Minibinder design against a putative cyclic nucleotide binding protein

Target, from Gammaproteobacteria: MDSINSLAEQGFKIFCREIELRALKTKVFYPCEYLLHQGQEILELFWVESGKFTIDYTANNGRIYNLGLNVVEHHLFGEVEYLTSSPCQFNVKASEIVQTKVLPAKLMTEILQVDPSVGIWMSQALSSRYQAGMTMTMNRFLHPLIYNIAWDFQQRFIGAKPAVSFSHVYKEAERFGCSERVYSRVVNQLLDMALIEKVENQLHVKDIEALTTFLSMNQSNK

Starting binder, 64 residues: GISKSDVAQFLFNQRKLQAIIILLDYVVNGPNSKDAQKKAKEFMKDFREELEDFLEAADDDDDD

Folding the sequences together gives this model.
């Protein structure tokens, strides 16, 4: 019996082959352009090889909640709402120039029928994103803001993600659910602790071992 | 603390479980199964309503 990873790899290969055979339209999104709007019917999905995106939610009272920057590889936007036959629940905005392939929803259904391993691949990809999101959520629920921001710097270092720019402080504050003043205060605390450093208007991890120790020594303190 | 953005993030993440259930049902039972999709749609509606209720109730505590 094939392992679940082997079946998922097979499903991914089949999906990629079907995408290529069907000569899908290419669509380019520029920073601040939306791929998906809240309330939208999902008639098309967007296949992305790699890119940076921001997710946000507009509440009924009009307030906007930023759910954070997402760096993705091999991702199909719109898949959750397509699968649940529901209107798009969140806004998806490009945070850089990204190239996508436009996949009609009816075609996605045909691809799923080619081989059951396609569904297994999609399930594994969603499960991996769920696990990552749950880790992020649990950190926010269980740790004070300073530890959440410090953890984010650690994850950026481990994942080789772009440094935080001072020109984007308002976006970072929104992502953590705090004011710019509060975010800046925490950043200054991390700078004072020599865990991060400012270089050329960007924030970097200064000492990854010290940062990791800070996070581990303080995660269960009561 | 728990912010409004934290709760929205939690619910954003939880909707993936319904999609996974539908995908696995599709793998097992084929494309014509409609029961999982109906339950998932109801679940998504219920979660959205709860999110809106939470956000409305918490407005009294957020003075900006």
């Amino acid at each position: 019996m094939d392992s679940i990873n082997s079946l998922a790899e097979q499903g991914f290969k089949i999906f990629c082959r079907e995408i290529e055979l069907r000569a899908l339209k290419t669509k380019v999104f520029y920073p601040c352009e939306y791929l998906l709007h809240q309330g939208q019917e999902i008639l098309e999905l967007f296949w992305v090889e790699s890119g940076k995106f921001t997710i946000d939610y507009t509440a009924n009272n009009g307030r906007i909640y930023n759910l954070g920057l997402n760096v993705v590889e091999h991702h199909l936007f719109g898949e959750v709402e397509y699968l649940t036959s529901s209107p798009c629940q969140f806004n998806v905005k490009a945070s850089e120039i990204v190239q996508t392939k436009v996949l009609p929803a009816k075609l996605m259904t045909e691809i799923l029928q080619v081989d059951p391993s396609v569904g297994i691949w999609m399930s594994q990809a969603l499960s991996s994103r769920y696990q990552a999101g749950m880790t992020m959520t649990m950190n926010r629920f269980l740790h004070p803001l300073i530890y959440n921001i410090a953890w984010d710097f650690q994850q950026r270092f481990i994942g080789a993600k772009p440094a935080v720019s001072f020109s984007h402080v308002y976006k970072e504050a929104e992502r953590f659910g705090c004011s710019e003043r509060v975010y800046s205060r925490v950043v200054n605390q991390l700078l004072d602790m020599a865990l991060i450093e400012k270089v050329e208007n960007q924030l970097h991890v200064k000492d990854i071992e010290a940062l990791t120790t800070f996070l581990s020594m303080n995660q269960s303190n009561k | 603390g728990i912010s409004k953005s934290d709760v929205a993030q939690f619910l954003f993440n939880q909707r993936k479980l319904q999609a996974i259930i539908i995908l696995l049902d599709y793998v097992v039972n084929g494309p014509n199964s409609k029961d999982a999709q109906k339950k998932a749609k109801e679940f998504m509606k219920d979660f959205r309503e709860e999110l809106e209720d939470f956000l409305e109730a918490a407005d009294d505590d957020d003075d900006d």

The target site has a helical part, including Val80 to Thr84 and much of the stretch from Thr109 to Phe141, and a strand part that includes Ile55, Tyr57, Tyr65 and Leu67. Loops contribute Asn60, Ser85, Gln89 and Phe90. All complexes here are computer models, and all binding outcomes are predictions drawn from them, not measurements. Mutations always refer to the binder, which has two helices and starts without a reliably modelled position on the target.

Carrying K4Q/F10M, the binder is predicted to attach less firmly than the starting design. The mutations remove a positive charge and an aromatic ring from the first helix. Neither design settles into a dependable pose, so contacts cannot explain the difference.

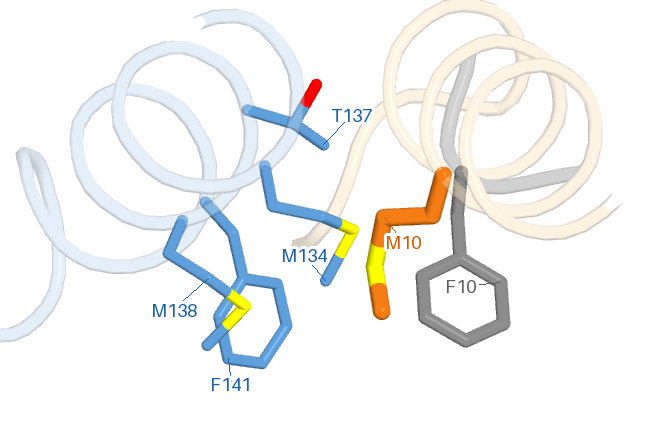
F10M near target Met134, Thr137, Met138 and Phe141, with the old side chain gray, the new one orange and target residues blue. In every panel, a dashed line is a polar contact in that particular model; the description keeps to bonds found in a majority of the models.

The F12H/I22V variant is predicted to bind far more strongly than the start, and becomes the best design so far. The binder now takes a well-defined position. Its His12 lies against target Ile55, Leu67 and Phe90, and its Val22 against target Leu83. Both new side chains are smaller, and histidine is more polar than phenylalanine, which may help the first helix seat itself. The two mutations' contributions cannot be separated.

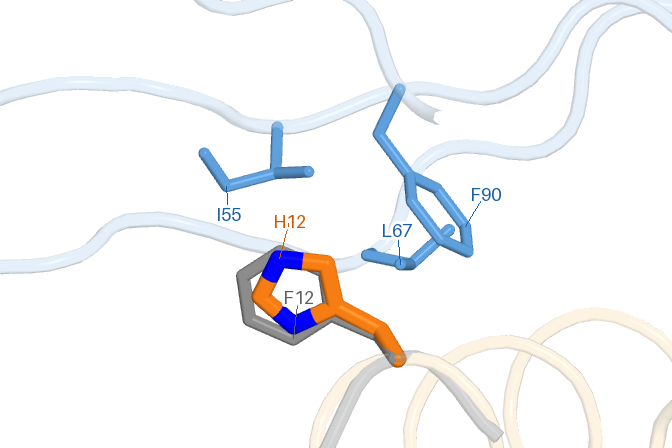
F12H with target Ile55, Leu67 and Phe90.

Given K4N/S5Q/A40G, the variant is expected to fall far short of the best design so far in binding. Binder Lys4 sits near the like charge of target Arg63, whereas Asn4 avoids that repulsion and hydrogen bonds to target Tyr65. Binder Gln5 reaches the backbone of target Asn66. Against these apparent gains, Gly40 in the second helix nearly loses alanine's contact with target Thr84. Glycine also tends to destabilize helices, making it a plausible cause.

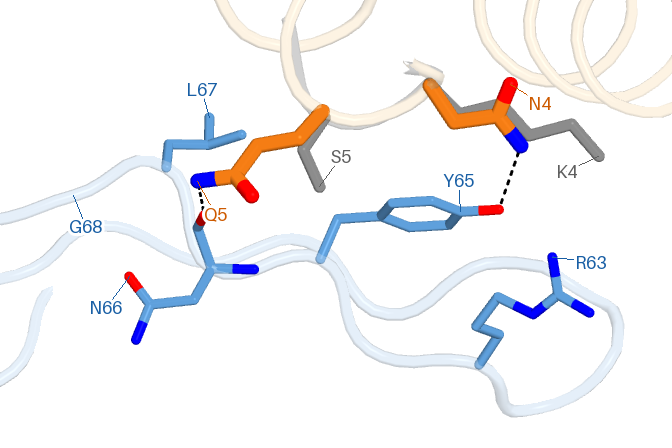
S5Q and K4N with target Arg63, Tyr65, Asn66, Leu67 and Gly68.

With S33L/K41R, the binder is predicted to hold much less firmly, and its placement becomes uncertain. Binder Ser33 is a loop residue with no lasting target contact, and Lys41 rests against target Ser85. Leucine might disturb the turn between the helices, but the contacts offer no clear explanation.

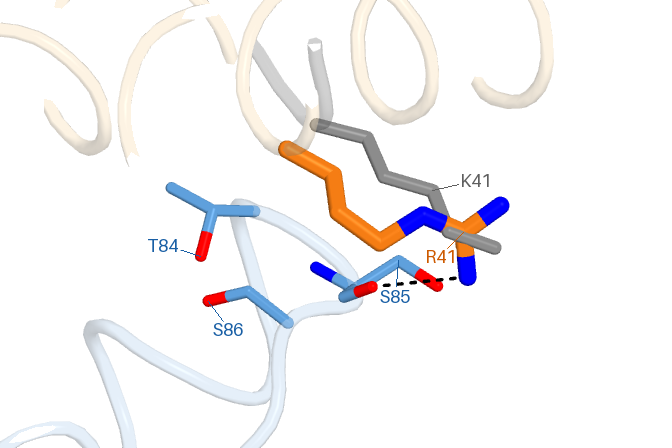
K41R with target Thr84, Ser85 and Ser86.

The A40T/E52F variant is computed to bind much less strongly, and has no reliable pose. In the best design so far, binder Glu52 hydrogen bonds to target Tyr57 and Asn60, including the Asn60 backbone. Phenylalanine cannot make those bonds. Threonine also puts a branched side chain where binder Ala40 meets target Thr84, so either mutation could be costly.

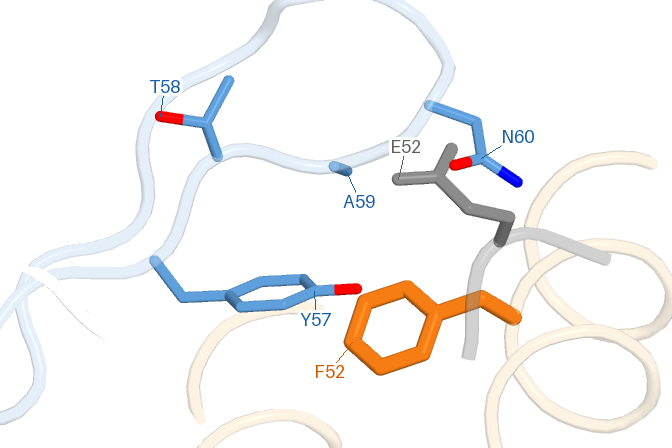
E52F with target Tyr57, Thr58, Ala59 and Asn60.

Given F10M/K41R, predicted binding falls below that of the best design so far. Binder Phe10 covers target Met134, Thr137 and Phe141, while methionine keeps only the last two. Binder Arg41 touches target Ser85 as lysine does. Nearby, binder Gln14 loses contact with target Tyr130, and binder Asn13 moves its hydrogen bond from the backbone of Tyr130 to that of Gly133. A broad ring may hold this end of the helix better than a flexible chain.

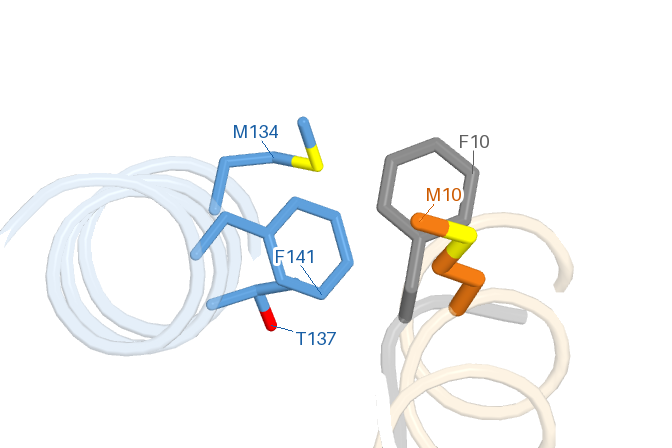
F10M with target Met134, Thr137 and Phe141.

Carrying F10M/N13G/A40S, the binder is expected to attach far less firmly, and the model no longer places it dependably. Glycine removes the side chain with which binder Asn13 lies against target Tyr130 and Gly133 and bonds to the Tyr130 backbone. The Phe10 ring goes too, and serine replaces the Ala40 methyl group beside target Thr84 with a polar side chain. Any of these could contribute.

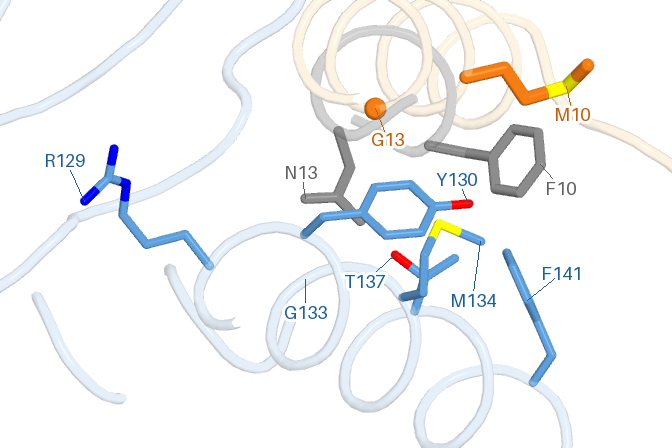
N13G and F10M with target Arg129, Tyr130, Gly133, Met134, Thr137 and Phe141.

The Q18E/E52M variant is predicted to bind less strongly. Binder position 18 only grazes target Thr84 with either side chain. Binder Met52 still touches target Tyr57 but gives up glutamate's hydrogen bonds and its contacts with Ala59 and Asn60. Binder Gln37, Ala40 and Lys41 also lose contact with target Thr84 or Ser85. Despite some new contacts elsewhere, this suggests a poorly anchored second helix.

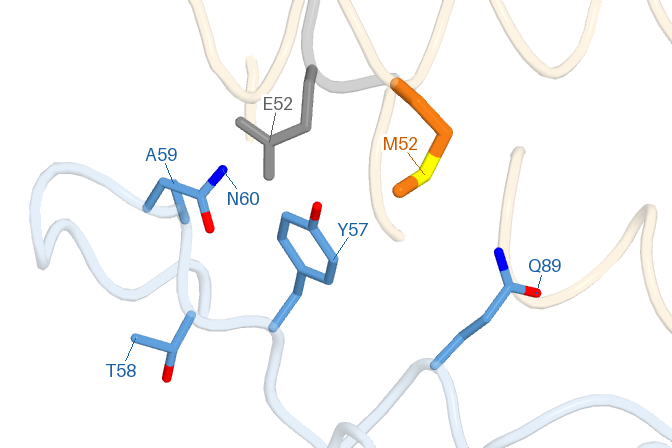
E52M with target Tyr57, Thr58, Ala59, Asn60 and Gln89.

Given I2L/K4R/F10V, the variant is expected to trail the best design so far in binding. Binder Leu2 keeps the contact with target Phe141, and Arg4 keeps both the contact with target Tyr65 and the like charge near Arg63. The clearest change is at binder Val10, which loses target Met134 and scarcely reaches Thr137 and Phe141. Valine is probably too short for this patch.

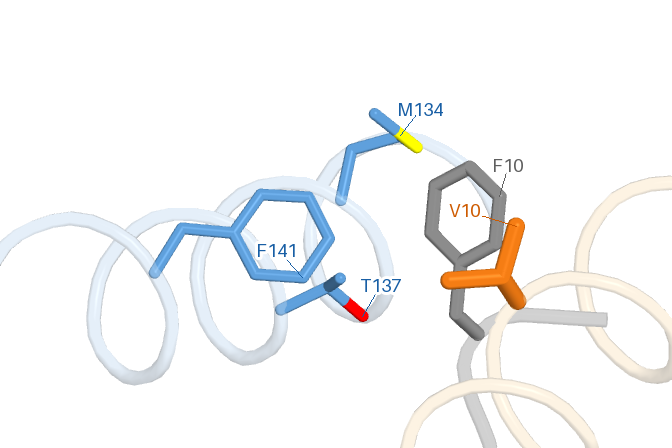
F10V with target Met134, Thr137 and Phe141.

With A19N/E52R, the binder is predicted to attach much less firmly, and its pose is unresolved. Binder Ala19 fits against target Val80 and Leu83, a nonpolar spot likely to suit a larger, polar asparagine poorly. Arginine reverses the charge at binder position 52 and cannot accept hydrogen bonds as glutamate does.

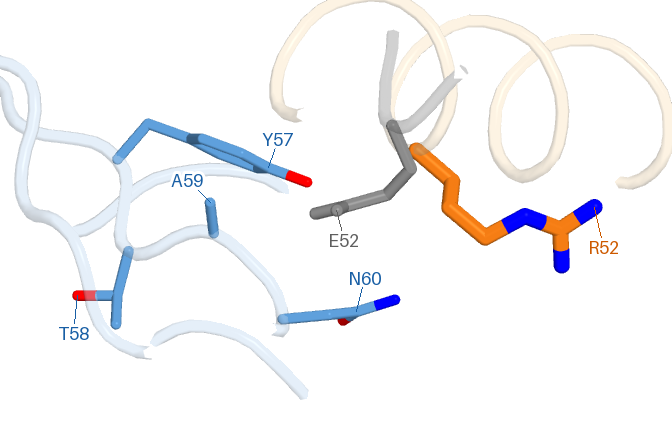
E52R, with the variant laid onto the earlier design's pose, beside target Tyr57, Thr58, Ala59 and Asn60.

The L23V/L51H variant is computed to bind far less strongly, with no trustworthy placement. Binder Leu23 reaches target Leu83, Met122 and Ser123, and binder Leu51 leans on target Tyr57. Valine shortens the first side chain and histidine makes the second polar, so both helices may lose hydrophobic support.

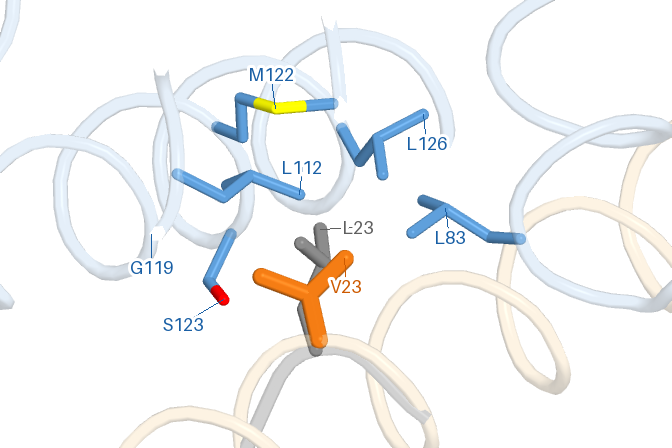
L23V with target Leu83, Leu112, Gly119, Met122, Ser123 and Leu126.

Given Q9K/E52F/D63F, expected binding drops far below that of the best design so far, and the pose is uncertain. The phenylalanines cannot supply the hydrogen bonds of binder Glu52 or the salt bridge from binder Asp63 to target Arg63. Lysine also brings a charge to where binder Gln9 touches the nonpolar target Leu67. All three are plausible liabilities.

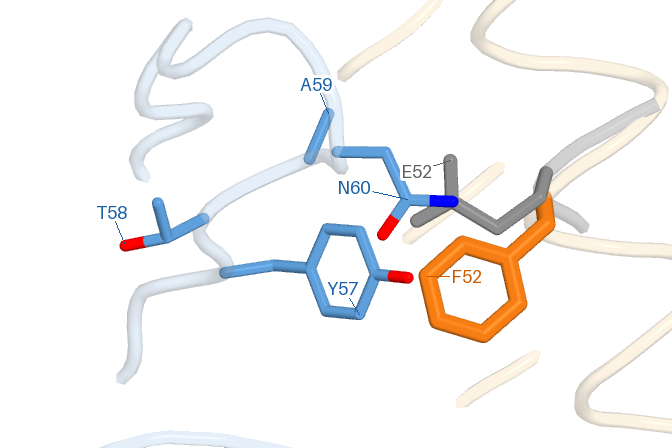
E52F with target Tyr57, Thr58, Ala59 and Asn60.

Carrying A8V/L11F, the binder is predicted to attach more firmly, and this becomes the best design so far. Binder Ala8 only brushes target Leu67 and Phe90, whereas valine fits against Tyr57, Tyr65 and Phe90. Binder Leu11 has no steady contact, whereas phenylalanine lies on target Gln89 and Phe90. Together the larger side chains appear to fill space around this aromatic cluster, outweighing contacts lost by binder Met44, Phe47 and Leu55.

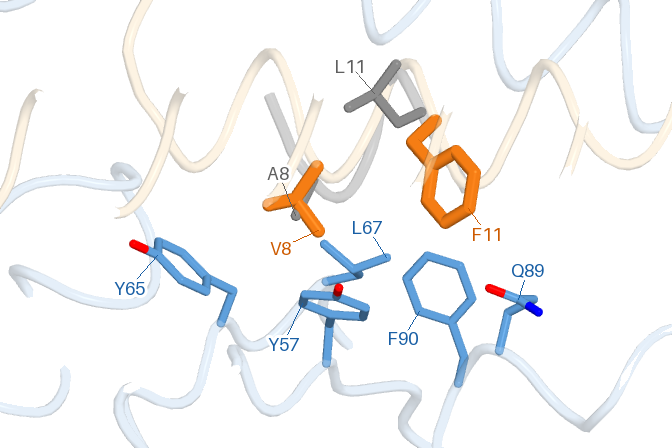
A8V and L11F with target Tyr57, Tyr65, Leu67, Gln89 and Phe90.

The Q14E/Q18L/L55I variant is expected to bind more strongly still, and takes over as the best design so far. Binder Glu14 keeps glutamine's hydrogen bond to target Tyr130, and Leu18 remains at the fringe of target Thr84. Binder Ile55 adds target Ala59 to the contact leucine makes with Tyr65. That closer fit may help, as may the stronger hydrogen bond a charged acceptor can form, but these modest changes do not single out a cause.

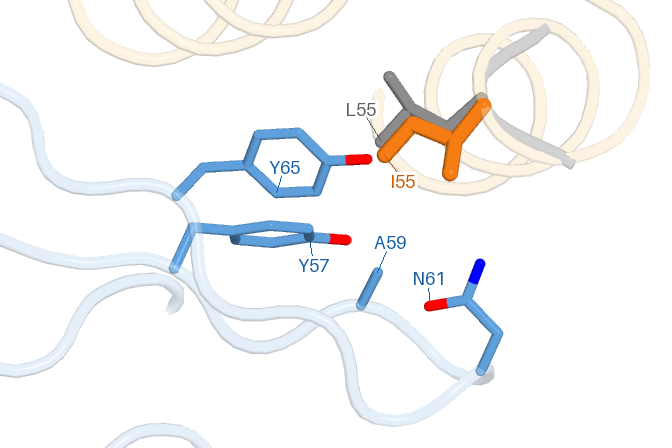
L55I with target Tyr57, Ala59, Asn61 and Tyr65.

Given K4N/K16D/K41R, the variant is expected to fall well short of this new best design in binding. Binder Lys16 stretches along target Leu126, Arg129 and Tyr130. Aspartate still touches Leu126 and Tyr130 and forms a salt bridge with Arg129, but lysine's long chain may be worth more here than the charge pair. Binder Asn13 again leaves the target's Tyr130 backbone, now bonding to Gly133 and Thr137. Binder Asn4 bonds to target Tyr65, and Arg41 loses lysine's bond to the target's Ser85 backbone.

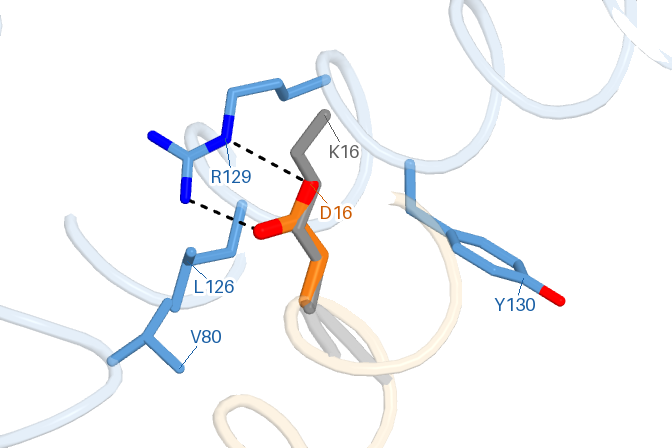
K16D with target Val80, Leu126, Arg129 and Tyr130.

With K4N/K16D/I21Q, the binder is predicted to hold less firmly than the best design so far. Binder position 21 makes no lasting target contact before or after. The Asp16 salt bridge, the Asn4 hydrogen bond and the shift of binder Asn13 all recur. Binder Lys41 is intact this time, so its replacement is not needed for the predicted binding to drop.

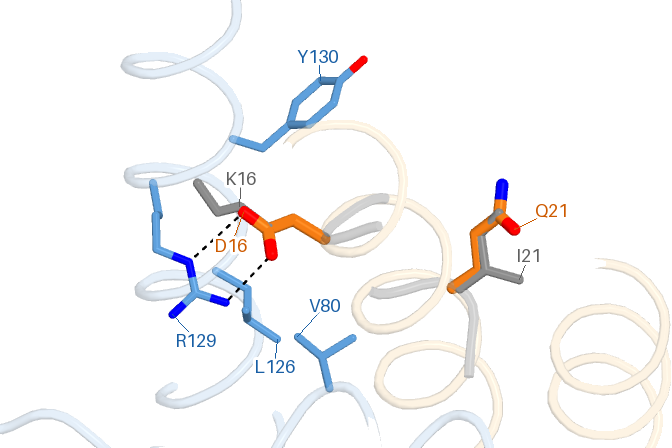
K16D and I21Q with target Val80, Leu126, Arg129 and Tyr130.

The K16N/L17M/A40G variant is computed to bind less strongly. Binder Asn16 no longer reaches target Arg129, while Met17 touches target Tyr130 as leucine does. Binder Gly40 again all but loses target Thr84, and binder Val22 and Gln37 lose their contacts with target Leu83. This fits a preference for length at position 16 and alanine at position 40, though neither is tested alone.

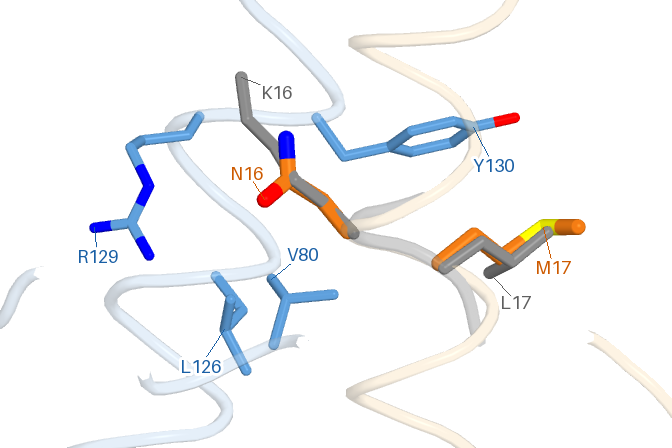
K16N and L17M with target Val80, Leu126, Arg129 and Tyr130.

Given K4N/S5Q/K41R, the variant is expected to roughly equal the best design so far in binding, and is not carried forward. Binder Asn4 bonds to target Tyr65, and Gln5 to the backbones of target Asn66 and Glu174, while Arg41 loses the bond to the target's Ser85 backbone. The extra hydrogen bonds bring no net predicted gain. That these mutations are tolerated together points toward A40G and K16D as causes in the earlier K4N variants, although the accompanying sequences differ.

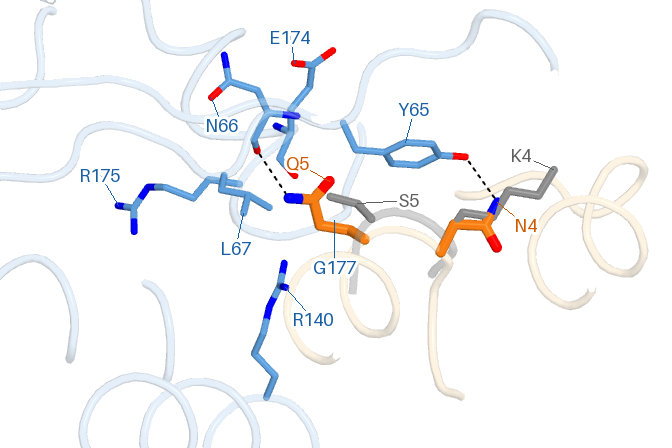
S5Q and K4N with target Tyr65, Asn66, Leu67, Arg140, Glu174, Arg175 and Gly177.

The best design overall carries A8V/L11F/F12H/Q14E/Q18L/I22V/L55I. It has a confidently modelled interface and is predicted to bind far more strongly than the start.

Final binder: GISKSDVVQFFHNERKLLAIIVLLDYVVNGPNSKDAQKKAKEFMKDFREELEDFIEAADDDDDD

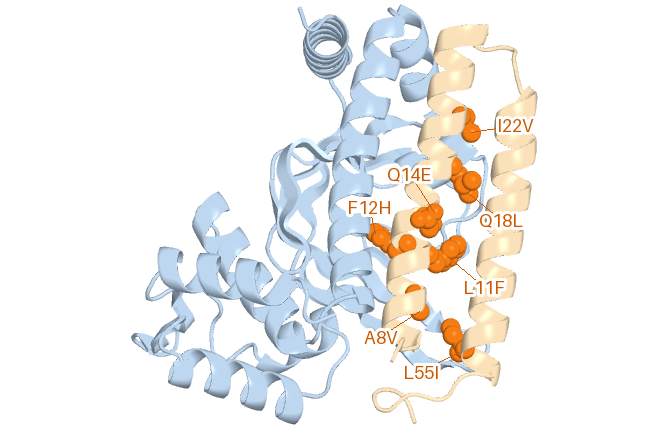
The final complex, with the target pale blue, the binder pale orange and side chains that differ from the start as orange spheres.

The predictions favor a first helix that fits closely around target Phe90, with a branched valine at binder position 8, an aromatic ring at 11 and histidine at 12. Further along, they favor small nonpolar residues at 19 and 22 and a full-length leucine at 23, all against target Leu83. Toward the target helix bearing Tyr130, the preferred binder residues are phenylalanine at 10, hydrogen-bonding Asn13 and Glu14, and a long lysine at 16. The final model also has salt bridges from binder Asp6 to target Arg140 and from binder Arg15 to target Glu81.

On the second helix, the predictions favor alanine at 40 against target Thr84, glutamate at 52 for hydrogen bonds to target Tyr57 and Asn60, and hydrophobic residues at 51 and 55. They argue against glycine at helical contact positions, against shortening the side chains at 10, 16 or 23, and against replacing Glu52 with a nonpolar or positive residue. A new salt bridge or hydrogen bond does not by itself signal better predicted binding. Because every variant combines mutations, each of these preferences for a single position is an inference.